Tuning a nanobody against a YbaK/EbsC family protein

The target is a YbaK/EbsC family protein from Gammaproteobacteria.

Target sequence: RQAATQEMTLVDTPNAKTIAELVEQFNLPIEKTVKTLLVKAVEDSASPLVALLVRGDHELNEVKAEKLPQVASPLTFATEEEIRALVNAGPGSLGPVNMPVPVIIDRTVAVMSDFAAGANIDGKHYFGINWDRYVATPEVADIRNVVAGDPSPDGKGTLLIKRGIEVGHIFQ

Starting nanobody, numbered sequentially along the chain: QVQLQESGGGLVQPGGSLRLSCAASGSIFSLSVLGWYRQPPGKQREWVATINSGGYTAYADSVKGRFAISRDNAKNTVYLQMNDLKPEDTAVYYCNALRNGVASWGQGTQVTVSS

Structure prediction before any mutation:
């Protein structure tokens, strides 16, 4: 993980509800953005929801996420009403800092520094978030779809993605 | 370190009412999401109602219109007003406080709805 170079700042983002809007309006690298997805927790959980975090250009893998012991099966995304019952913000303004429900982050998110995410306040984001500064590093899991350039399962090559189908790794 | 204690449970006839209280000791009650859960006999604990730090409330479908959650931050107390009680509402009722992904639980209070 790269060293933190930024102080966390609360930024007004009244017109940015999507990663694309955030990137465009604030000239952020997309790989420095994090999106927060709230899903239904297992029935006997202490919280009705659990937060899953992936990098802004990544997609949640619902099959991997559904295998987590905290996540209800079948995986069900929370409605805005359910989100607001726990967080004083709606979709598009969610993030890890002061998130009331349990948080699980993708392995790629765990190694990010100086990243942006929603502030859990409508129309606001934190920029310059670093783990173990204003938010403790939460549980880490592998919860995203693979992308081109990922290491192969044996660690000896990279993955190629053709038409949304993984085709294995490339031998060196 | 939030410690929670429920009170107000008891035996009530169908159609009756009870008000549960949950008093917190420790810090940061006003920043917490507060909830009521219940465990019916022989079943898993289930969510009943939630009130967030901003006062927004949500309810399980089985209790909508009959139960009302409220909070008093000055007294560090969350309430559950239960009206039109039915035998299926019989359970141990727990409050919790949720903050930064960590829950604190009370010990529970028994509610029994019986003829």
């Amino acid at each position: 993980r790269q060293a933190a170079t930024q102080e966390m700042t609360l930024v007004d983002t009244p017109n940015a509800k999507t990663i694309a809007e955030l990137v465009e309006q604030f000239n952020l690298p997309i790989e420095k953005t994090v999106k927060t997805l709230l899903v239904k927790a297992v029935e006997d959980s202490a919280s009705p929801l659990v937060a899953l975090l992936v990098r802004g250009d990544h997609e949640l893998n619902e099959v991997k996420a559904e295998k987590l012991p905290q996540v209800a099966s079948p995986l069900t995304f929370a409605t805005e009403e359910e989100i607001r019952a726990l967080v004083n913000a709606g979709p598009g303004s969610l993030g890890p800092v002061n998130m009331p429900v349990p948080v699980i982050i993708d392995r790629t998110v765990a190694v990010m520094s100086d990243f942006a995410a929603g502030a859990n306040i409508d129309g606001k984001h934190y920029f310059g978030i670093n783990w173990d500064r204003y938010v403790a590093t939460p549980e880490v899991a592998d919860i995203r779809n693979v992308v081109a350039g990922d290491p192969s399962p044996d660690g000896k090559g990279t993955l190629l993605i053709k038409r949304g189908i993984e085709v294995g790794h490339i031998f060196q | 370190q939030v410690q929670l204690q429920e009170s107000g449970g008891g035996l009530v006839q169908p159609g009756g009412s009870l008000r549960l209280s949950c008093a917190a000791s420790g810090s940061i009650f006003s920043l917490s999401v507060l909830g009521w859960y219940r465990q019916p006999p022989g079943k898993q604990r289930e969510w009943v109602a939630t009130i967030n730090s901003g006062g927004y409330t949500a309810y399980a479908d089985s209790v909508k219109g009959r139960f009302a959650i409220s909070r008093d931050n000055a007294k560090n107390t969350v309430y559950l007003q239960m009206n039109d009680l039915k035998p299926e509402d019989t359970a141990v009722y727990y409050c919790n406080a949720l903050r930064n992904g960590v829950a604190s639980w009370g010990q529970g209070t028994q509610v029994t709805v019986s003829s």

The structures and binding outcomes here are all computed predictions, with no affinity measurements behind them.

The first step, V33L in the nanobody's CDR1, is predicted to be very harmful. In the parent, meaning the best design so far, Val33 packs against the target's Leu86 and Pro100. With leucine there, the model finds no convincing way to seat the nanobody. Both residues are hydrophobic, so the likely problem is shape, with leucine reaching too far for the space.

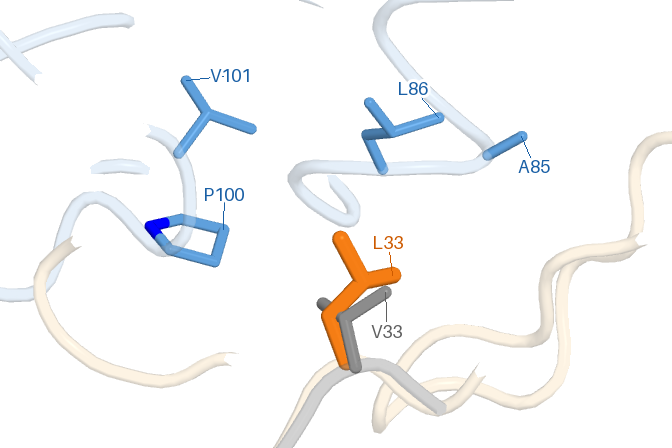
V33L near the target's Ala85, Leu86, Pro100 and Val101, with the old side chain in gray, the new one in orange and target residues in blue. Each close-up shows one of several predicted models, with close polar atoms joined by dashes; some don't hold up in repeat predictions, and the text doesn't count them.

G54S, in CDR2, is predicted to be neutral. The parent's Gly54 only grazes the target's Asn88, while serine offers a hydroxyl that hydrogen bonds to it. Such a bond may do little more than replace one to water, and the parent stays as it is.

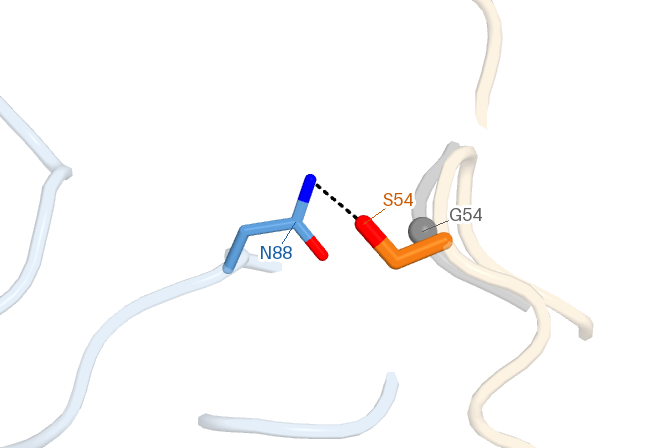
G54S beside the target's Asn88.

Next comes N100I in CDR3, which is predicted to impair binding. Asparagine and isoleucine both make only glancing contact with the target's Asn98, Met99 and Pro100, so the contacts do not explain the loss. Possibly this loop position suits a polar residue better than a hydrophobic one left largely unburied.

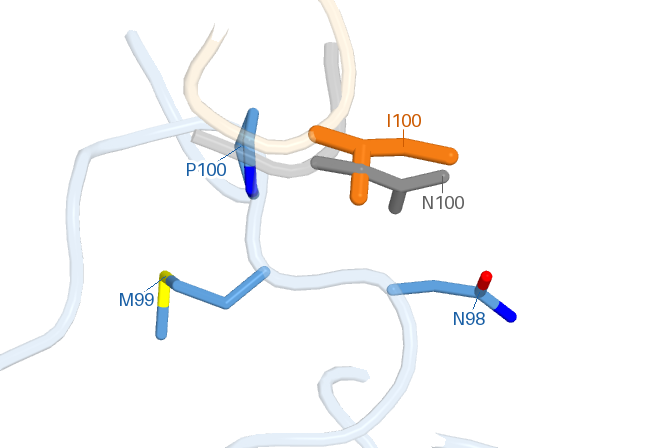
N100I alongside the target's Asn98, Met99 and Pro100.

With Y56Q in CDR2, the nanobody is less likely to bind, by the model. Tyr56 lies against Arg84 and Ala85 on a target helix, and glutamine keeps only the Arg84 contact. Nearby, the nanobody's Asn52 trades its hydrogen bond with the target's Asn88 for simple packing and loses touch with Leu86. A flexible, polar side chain may be a poorer cover for this helix than the ring.

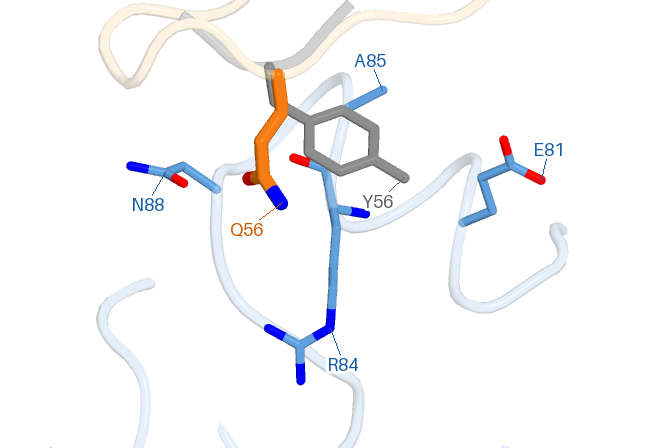
Y56Q with the target's Glu81, Arg84, Ala85 and Asn88.

G101R, in CDR3, is predicted to be strongly deleterious. Gly101 makes a backbone-to-backbone hydrogen bond with the target's Pro100. Arginine keeps it, adds bonds to the backbone of the target's Met99 and Ala136, and packs against Val101, Pro102, Val103 and Pro138. These extra contacts give no hint of the result. The loop may need glycine's freedom to bend, or it may be costly to lay a charge against such a nonpolar patch.

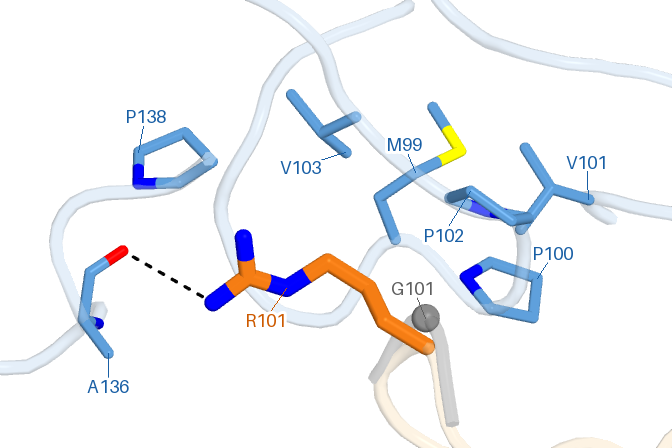
G101R among the target's residues Met99 to Val103, Ala136 and Pro138.

R99K, also in CDR3, is predicted to be harmless, though it brings no gain. Arginine and lysine are both long and positively charged, and each just brushes the target's Pro100. The interface seems to ask little of this side chain, and the parent keeps its arginine.

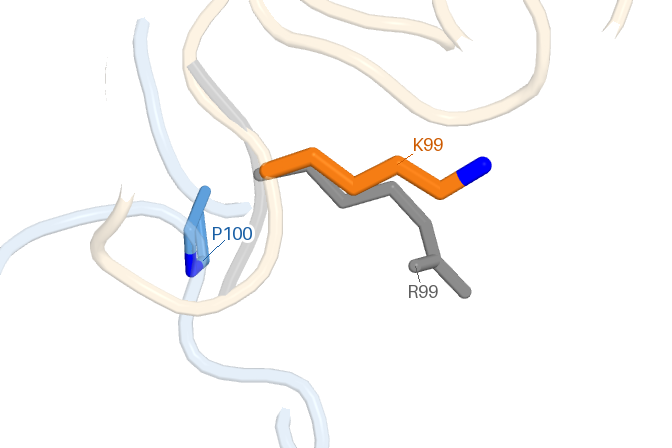
R99K next to the target's Pro100.

The CDR2 mutation S53T is predicted to improve binding. Ser53 hydrogen bonds to the target's Asn88, whereas threonine hardly reaches it, and the nanobody's Asn52 loses its own bond to Asn88 as well. Lost bonds do not account for a gain. One possibility is that a side chain branched close to the backbone steadies the loop. This design becomes the parent.

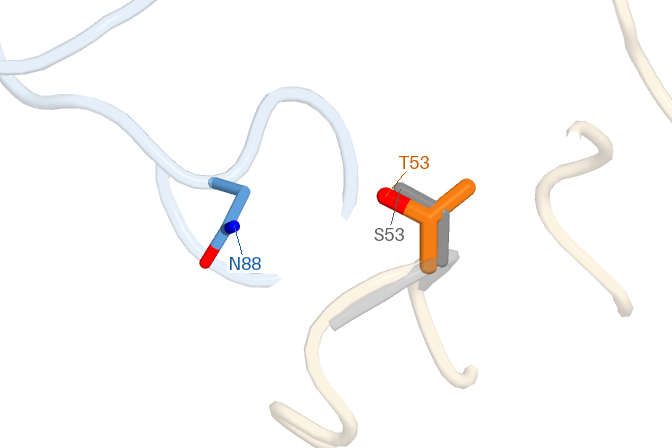
S53T beside the target's Asn88.

On the new parent, G54T in CDR2 is predicted to leave binding about the same. Where glycine scarcely meets the target's Asn88, threonine packs against it and forms a hydrogen bond. The nanobody's Asn52 and Thr53 also bond to Asn88, and Asn52 gains a backbone link to the target's Ala85. As with serine here, more hydrogen bonds around Asn88 bring no predicted benefit, so Gly54 stays.

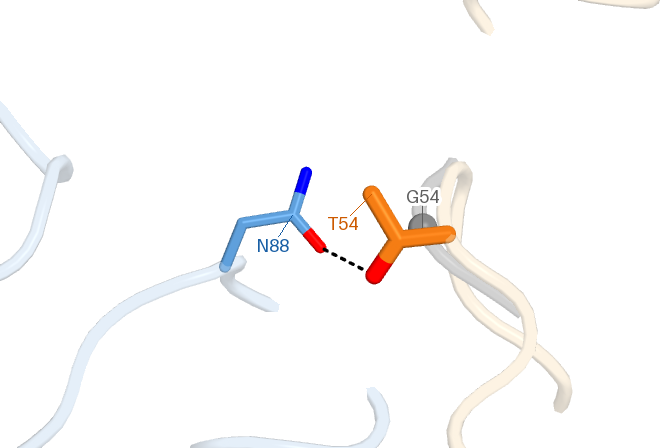
G54T beside the target's Asn88.

N52W, in CDR2, is predicted to impair binding severely. The parent's Asn52 hydrogen bonds to the backbone of the target's Arg84 and nestles against Ala85 and Leu86, at the end of the helix. Tryptophan yields no reliable model of the complex. Helix ends expose backbone carbonyls that a small amide can satisfy, and a bulky double ring probably cannot take its place.

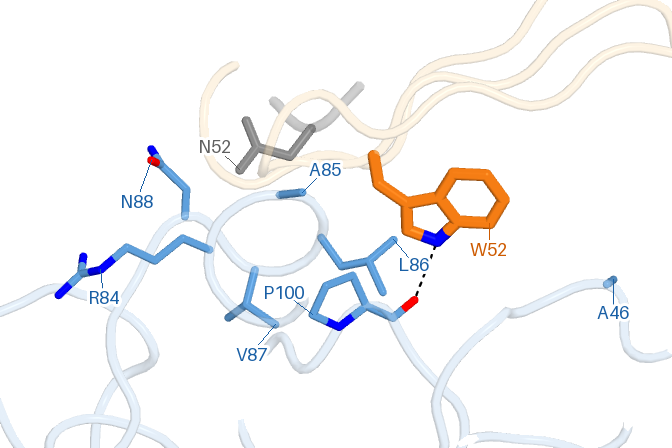
N52W with the target's Ala46, Arg84 to Asn88, and Pro100.

T50S, at the start of CDR2, is predicted to be neutral. Thr50 packs against the target's Leu86, while serine, a methyl group smaller, only skims Leu86 and Pro48. That bit of packing appears to matter little, and the parent is unchanged.

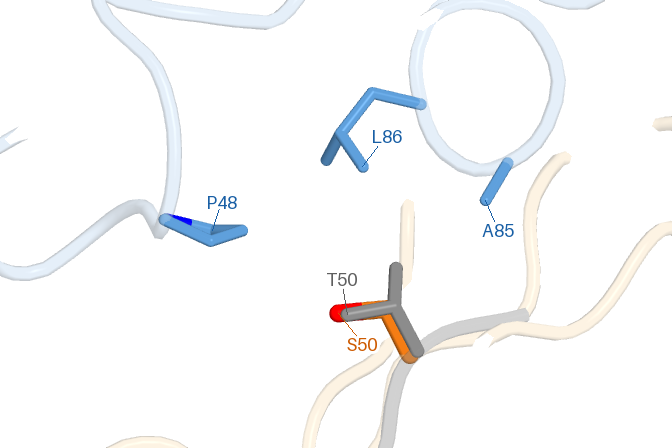
T50S near the target's Pro48, Ala85 and Leu86.

Back in the middle of CDR2, N52F is predicted to be very harmful. The model cannot place this variant on the target with any confidence. Phenylalanine has no side-chain donor to replace the bond from Asn52 to the target's Arg84 backbone, and its ring is probably too large to settle against Ala85 and Leu86.

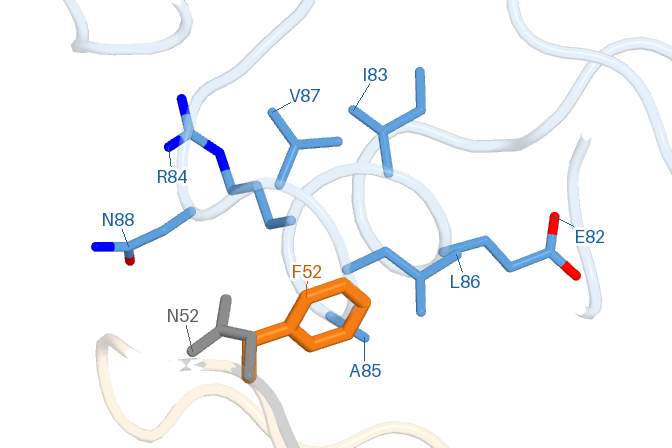
N52F laid onto the parent's pose, with the target's Glu82 to Asn88.

N52H likewise makes the nanobody far less likely to bind, by the model. Histidine is smaller than the other rings and can donate a hydrogen bond, yet it too gives no dependable complex. Polarity alone seems insufficient, and asparagine's fit against the target's Arg84, Ala85 and Leu86 probably depends on its exact size and geometry.

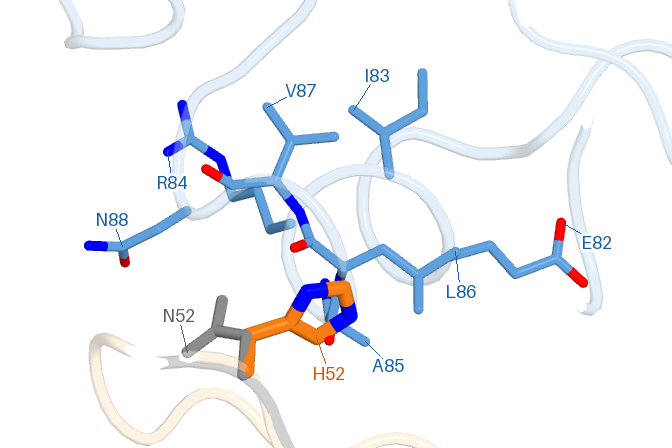
N52H laid onto the parent's pose, with the target's Glu82 to Asn88.

V33L is tried again in CDR1, now with Thr53 in place, and is again predicted to be strongly deleterious. Valine's packing on the target's Leu86 and Pro100 gives way to a complex the model cannot settle on. The change in CDR2 has apparently made no more room for leucine.

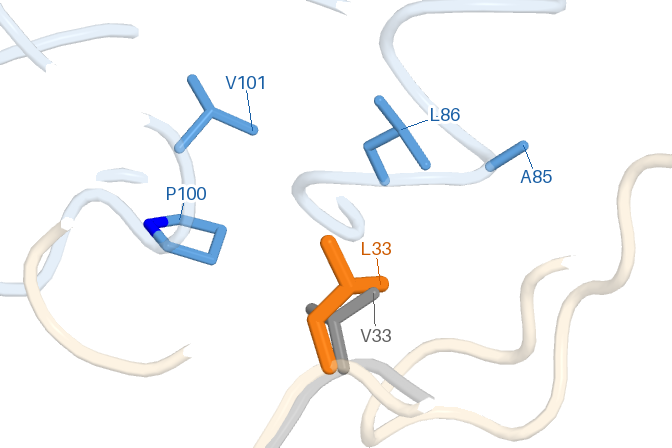
V33L on the Thr53 parent, near the target's Ala85, Leu86, Pro100 and Val101.

The next step pairs T53I with Y56L, both in CDR2, and the combination is predicted to be beneficial. Ile53, like threonine, has only slight contact with the target's Asn88. Tyr56 packs against the target's Arg84 and Asn88 in this parent, and leucine keeps just Arg84. The nanobody's Asn52 gains a hydrogen bond to the backbone of the target's Ala85.

Isoleucine retains threonine's branching, and leucine may suit the nonpolar stem of the target's Arg84 better than glutamine does. Neither mutation is tested alone, however, so neither can claim the credit. Both pass into the new parent.

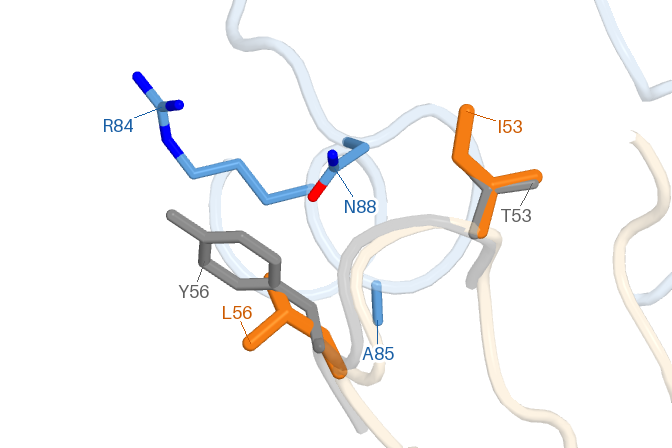
T53I and Y56L with the target's Arg84, Ala85 and Asn88.

In CDR3, N100L is predicted to be harmful. Leucine packs against the target's Asn98, where asparagine only brushes Asn98, Met99 and Pro100, but the closer contact does not pay off. With isoleucine also faring worse, the inference is that this position prefers asparagine's polarity or backbone shape to a hydrophobic side chain.

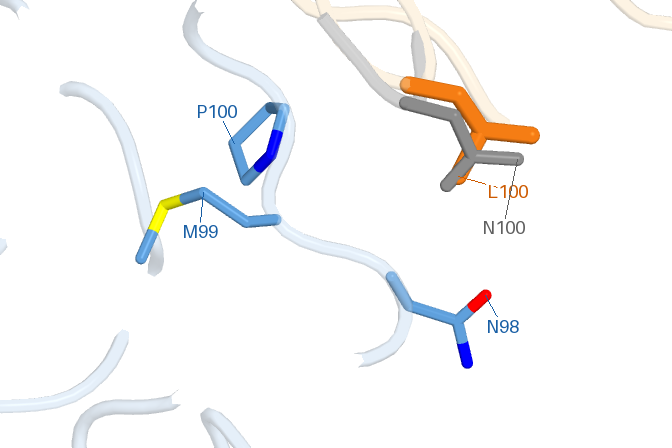
N100L alongside the target's Asn98, Met99 and Pro100.

N52S, in CDR2, is predicted to impair binding sharply. In the current parent, Asn52 hydrogen bonds to the target's Arg84 and Ala85 backbone and to Asn88, and packs against Ala85, Leu86 and Asn88. Serine still bonds to and packs against Ala85 and Asn88, but loses the Arg84 bond and the Leu86 contact. It appears too short where the rings appear too large, which points to asparagine's reach to the Arg84 backbone as the important feature.

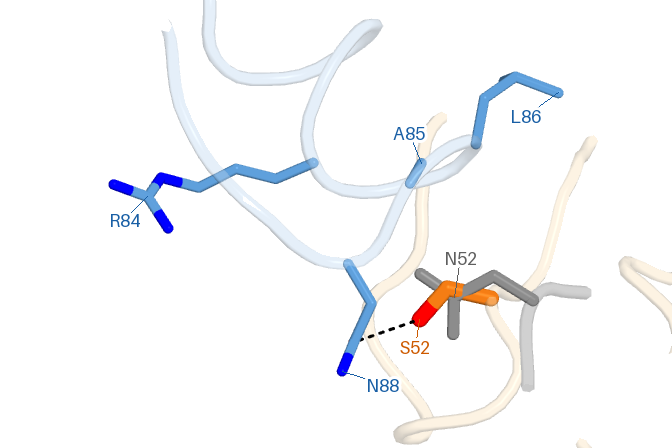
N52S with the target's Arg84, Ala85, Leu86 and Asn88.

With G54I in CDR2, binding is predicted to suffer greatly. Isoleucine packs against the target's Asn88, which glycine hardly touches, while the nanobody's Asn52 loses its packing on Asn88 and its bond to the Ala85 backbone. Serine and threonine were tolerated here on earlier parents, so having a side chain is unlikely to be the trouble in itself. A larger one that cannot hydrogen bond to Asn88 may crowd Asn52 out of position.

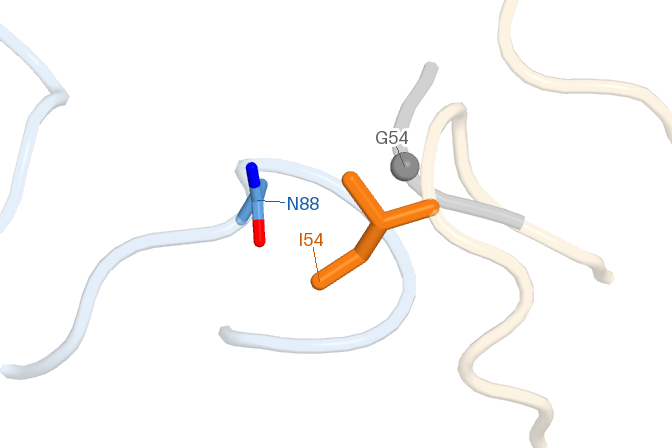
G54I beside the target's Asn88.

V33P, in CDR1, is predicted to be helpful. Proline packs against the target's Leu86 and Pro100, just as valine does. Elsewhere, the nanobody's Ala58 meets the target's Glu82, and its Asn100 forms a backbone-to-backbone hydrogen bond with the target's Met99. In exchange, the nanobody's Asn52 gives up its Ala85 bond and Leu86 contact, and its Leu98 leaves the target's Val101. Proline is compact, unlike leucine, and may fit the same space while stiffening the loop. The mutation is kept.

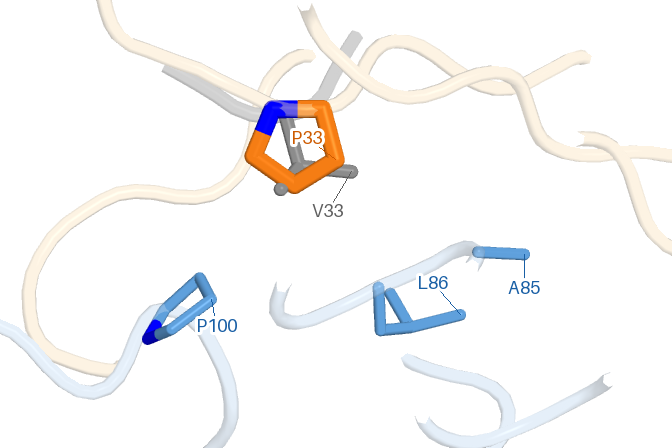
V33P near the target's Ala85, Leu86 and Pro100.

That design is the best of the run. It differs from the start by V33P, S53I (by way of threonine) and Y56L, has a confidently modelled interface, and is predicted to be far more likely to bind.

Final nanobody: QVQLQESGGGLVQPGGSLRLSCAASGSIFSLSPLGWYRQPPGKQREWVATINIGGLTAYADSVKGRFAISRDNAKNTVYLQMNDLKPEDTAVYYCNALRNGVASWGQGTQVTVSS

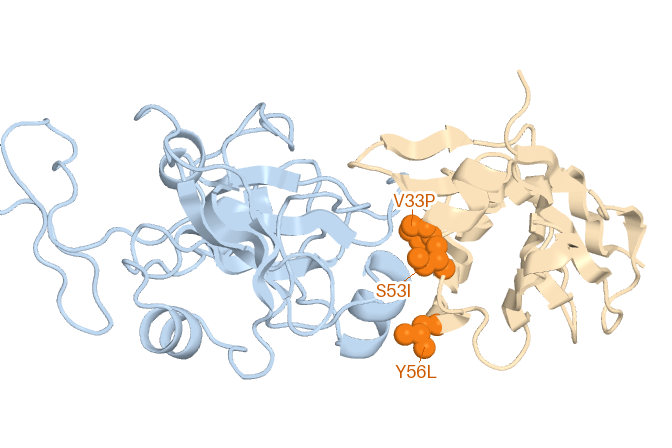
The whole final complex, with the target in pale blue, the nanobody in pale orange and the side chains that differ from the start as orange spheres.

The predictions favor a close fit to the end of the target's helix at Arg84 to Leu86 and to the loop around its Pro100. The nanobody needs asparagine at position 52, bonding to the Arg84 backbone, and a compact nonpolar residue at 33 against Leu86 and Pro100, with proline the best tried. They also favor a branched residue at 53, with isoleucine there and leucine at 56 doing best as a pair. In CDR3, the model prefers Asn100 and Gly101, whose backbones bond to the target's Met99 and Pro100.

The nanobody's Tyr37, Trp47, Asn96, Leu98 and Trp105 hold the target's loop from Ala46 to Pro48, though none is varied here, so their importance is untested. Conservative swaps at nanobody positions 50 and 99 are predicted to make little difference, as are small hydroxyl side chains at 54.

The predictions argue against leucine at 33, rings or serine at 52, isoleucine at 54, glutamine at 56, bulky hydrophobic residues at 100 and arginine at 101. They give no reason to chase extra contacts for their own sake, least of all hydrogen bonds to the target's Asn88. On this surface, the model seems to reward side chains that fit the space available and leave the nanobody's backbone close to the target.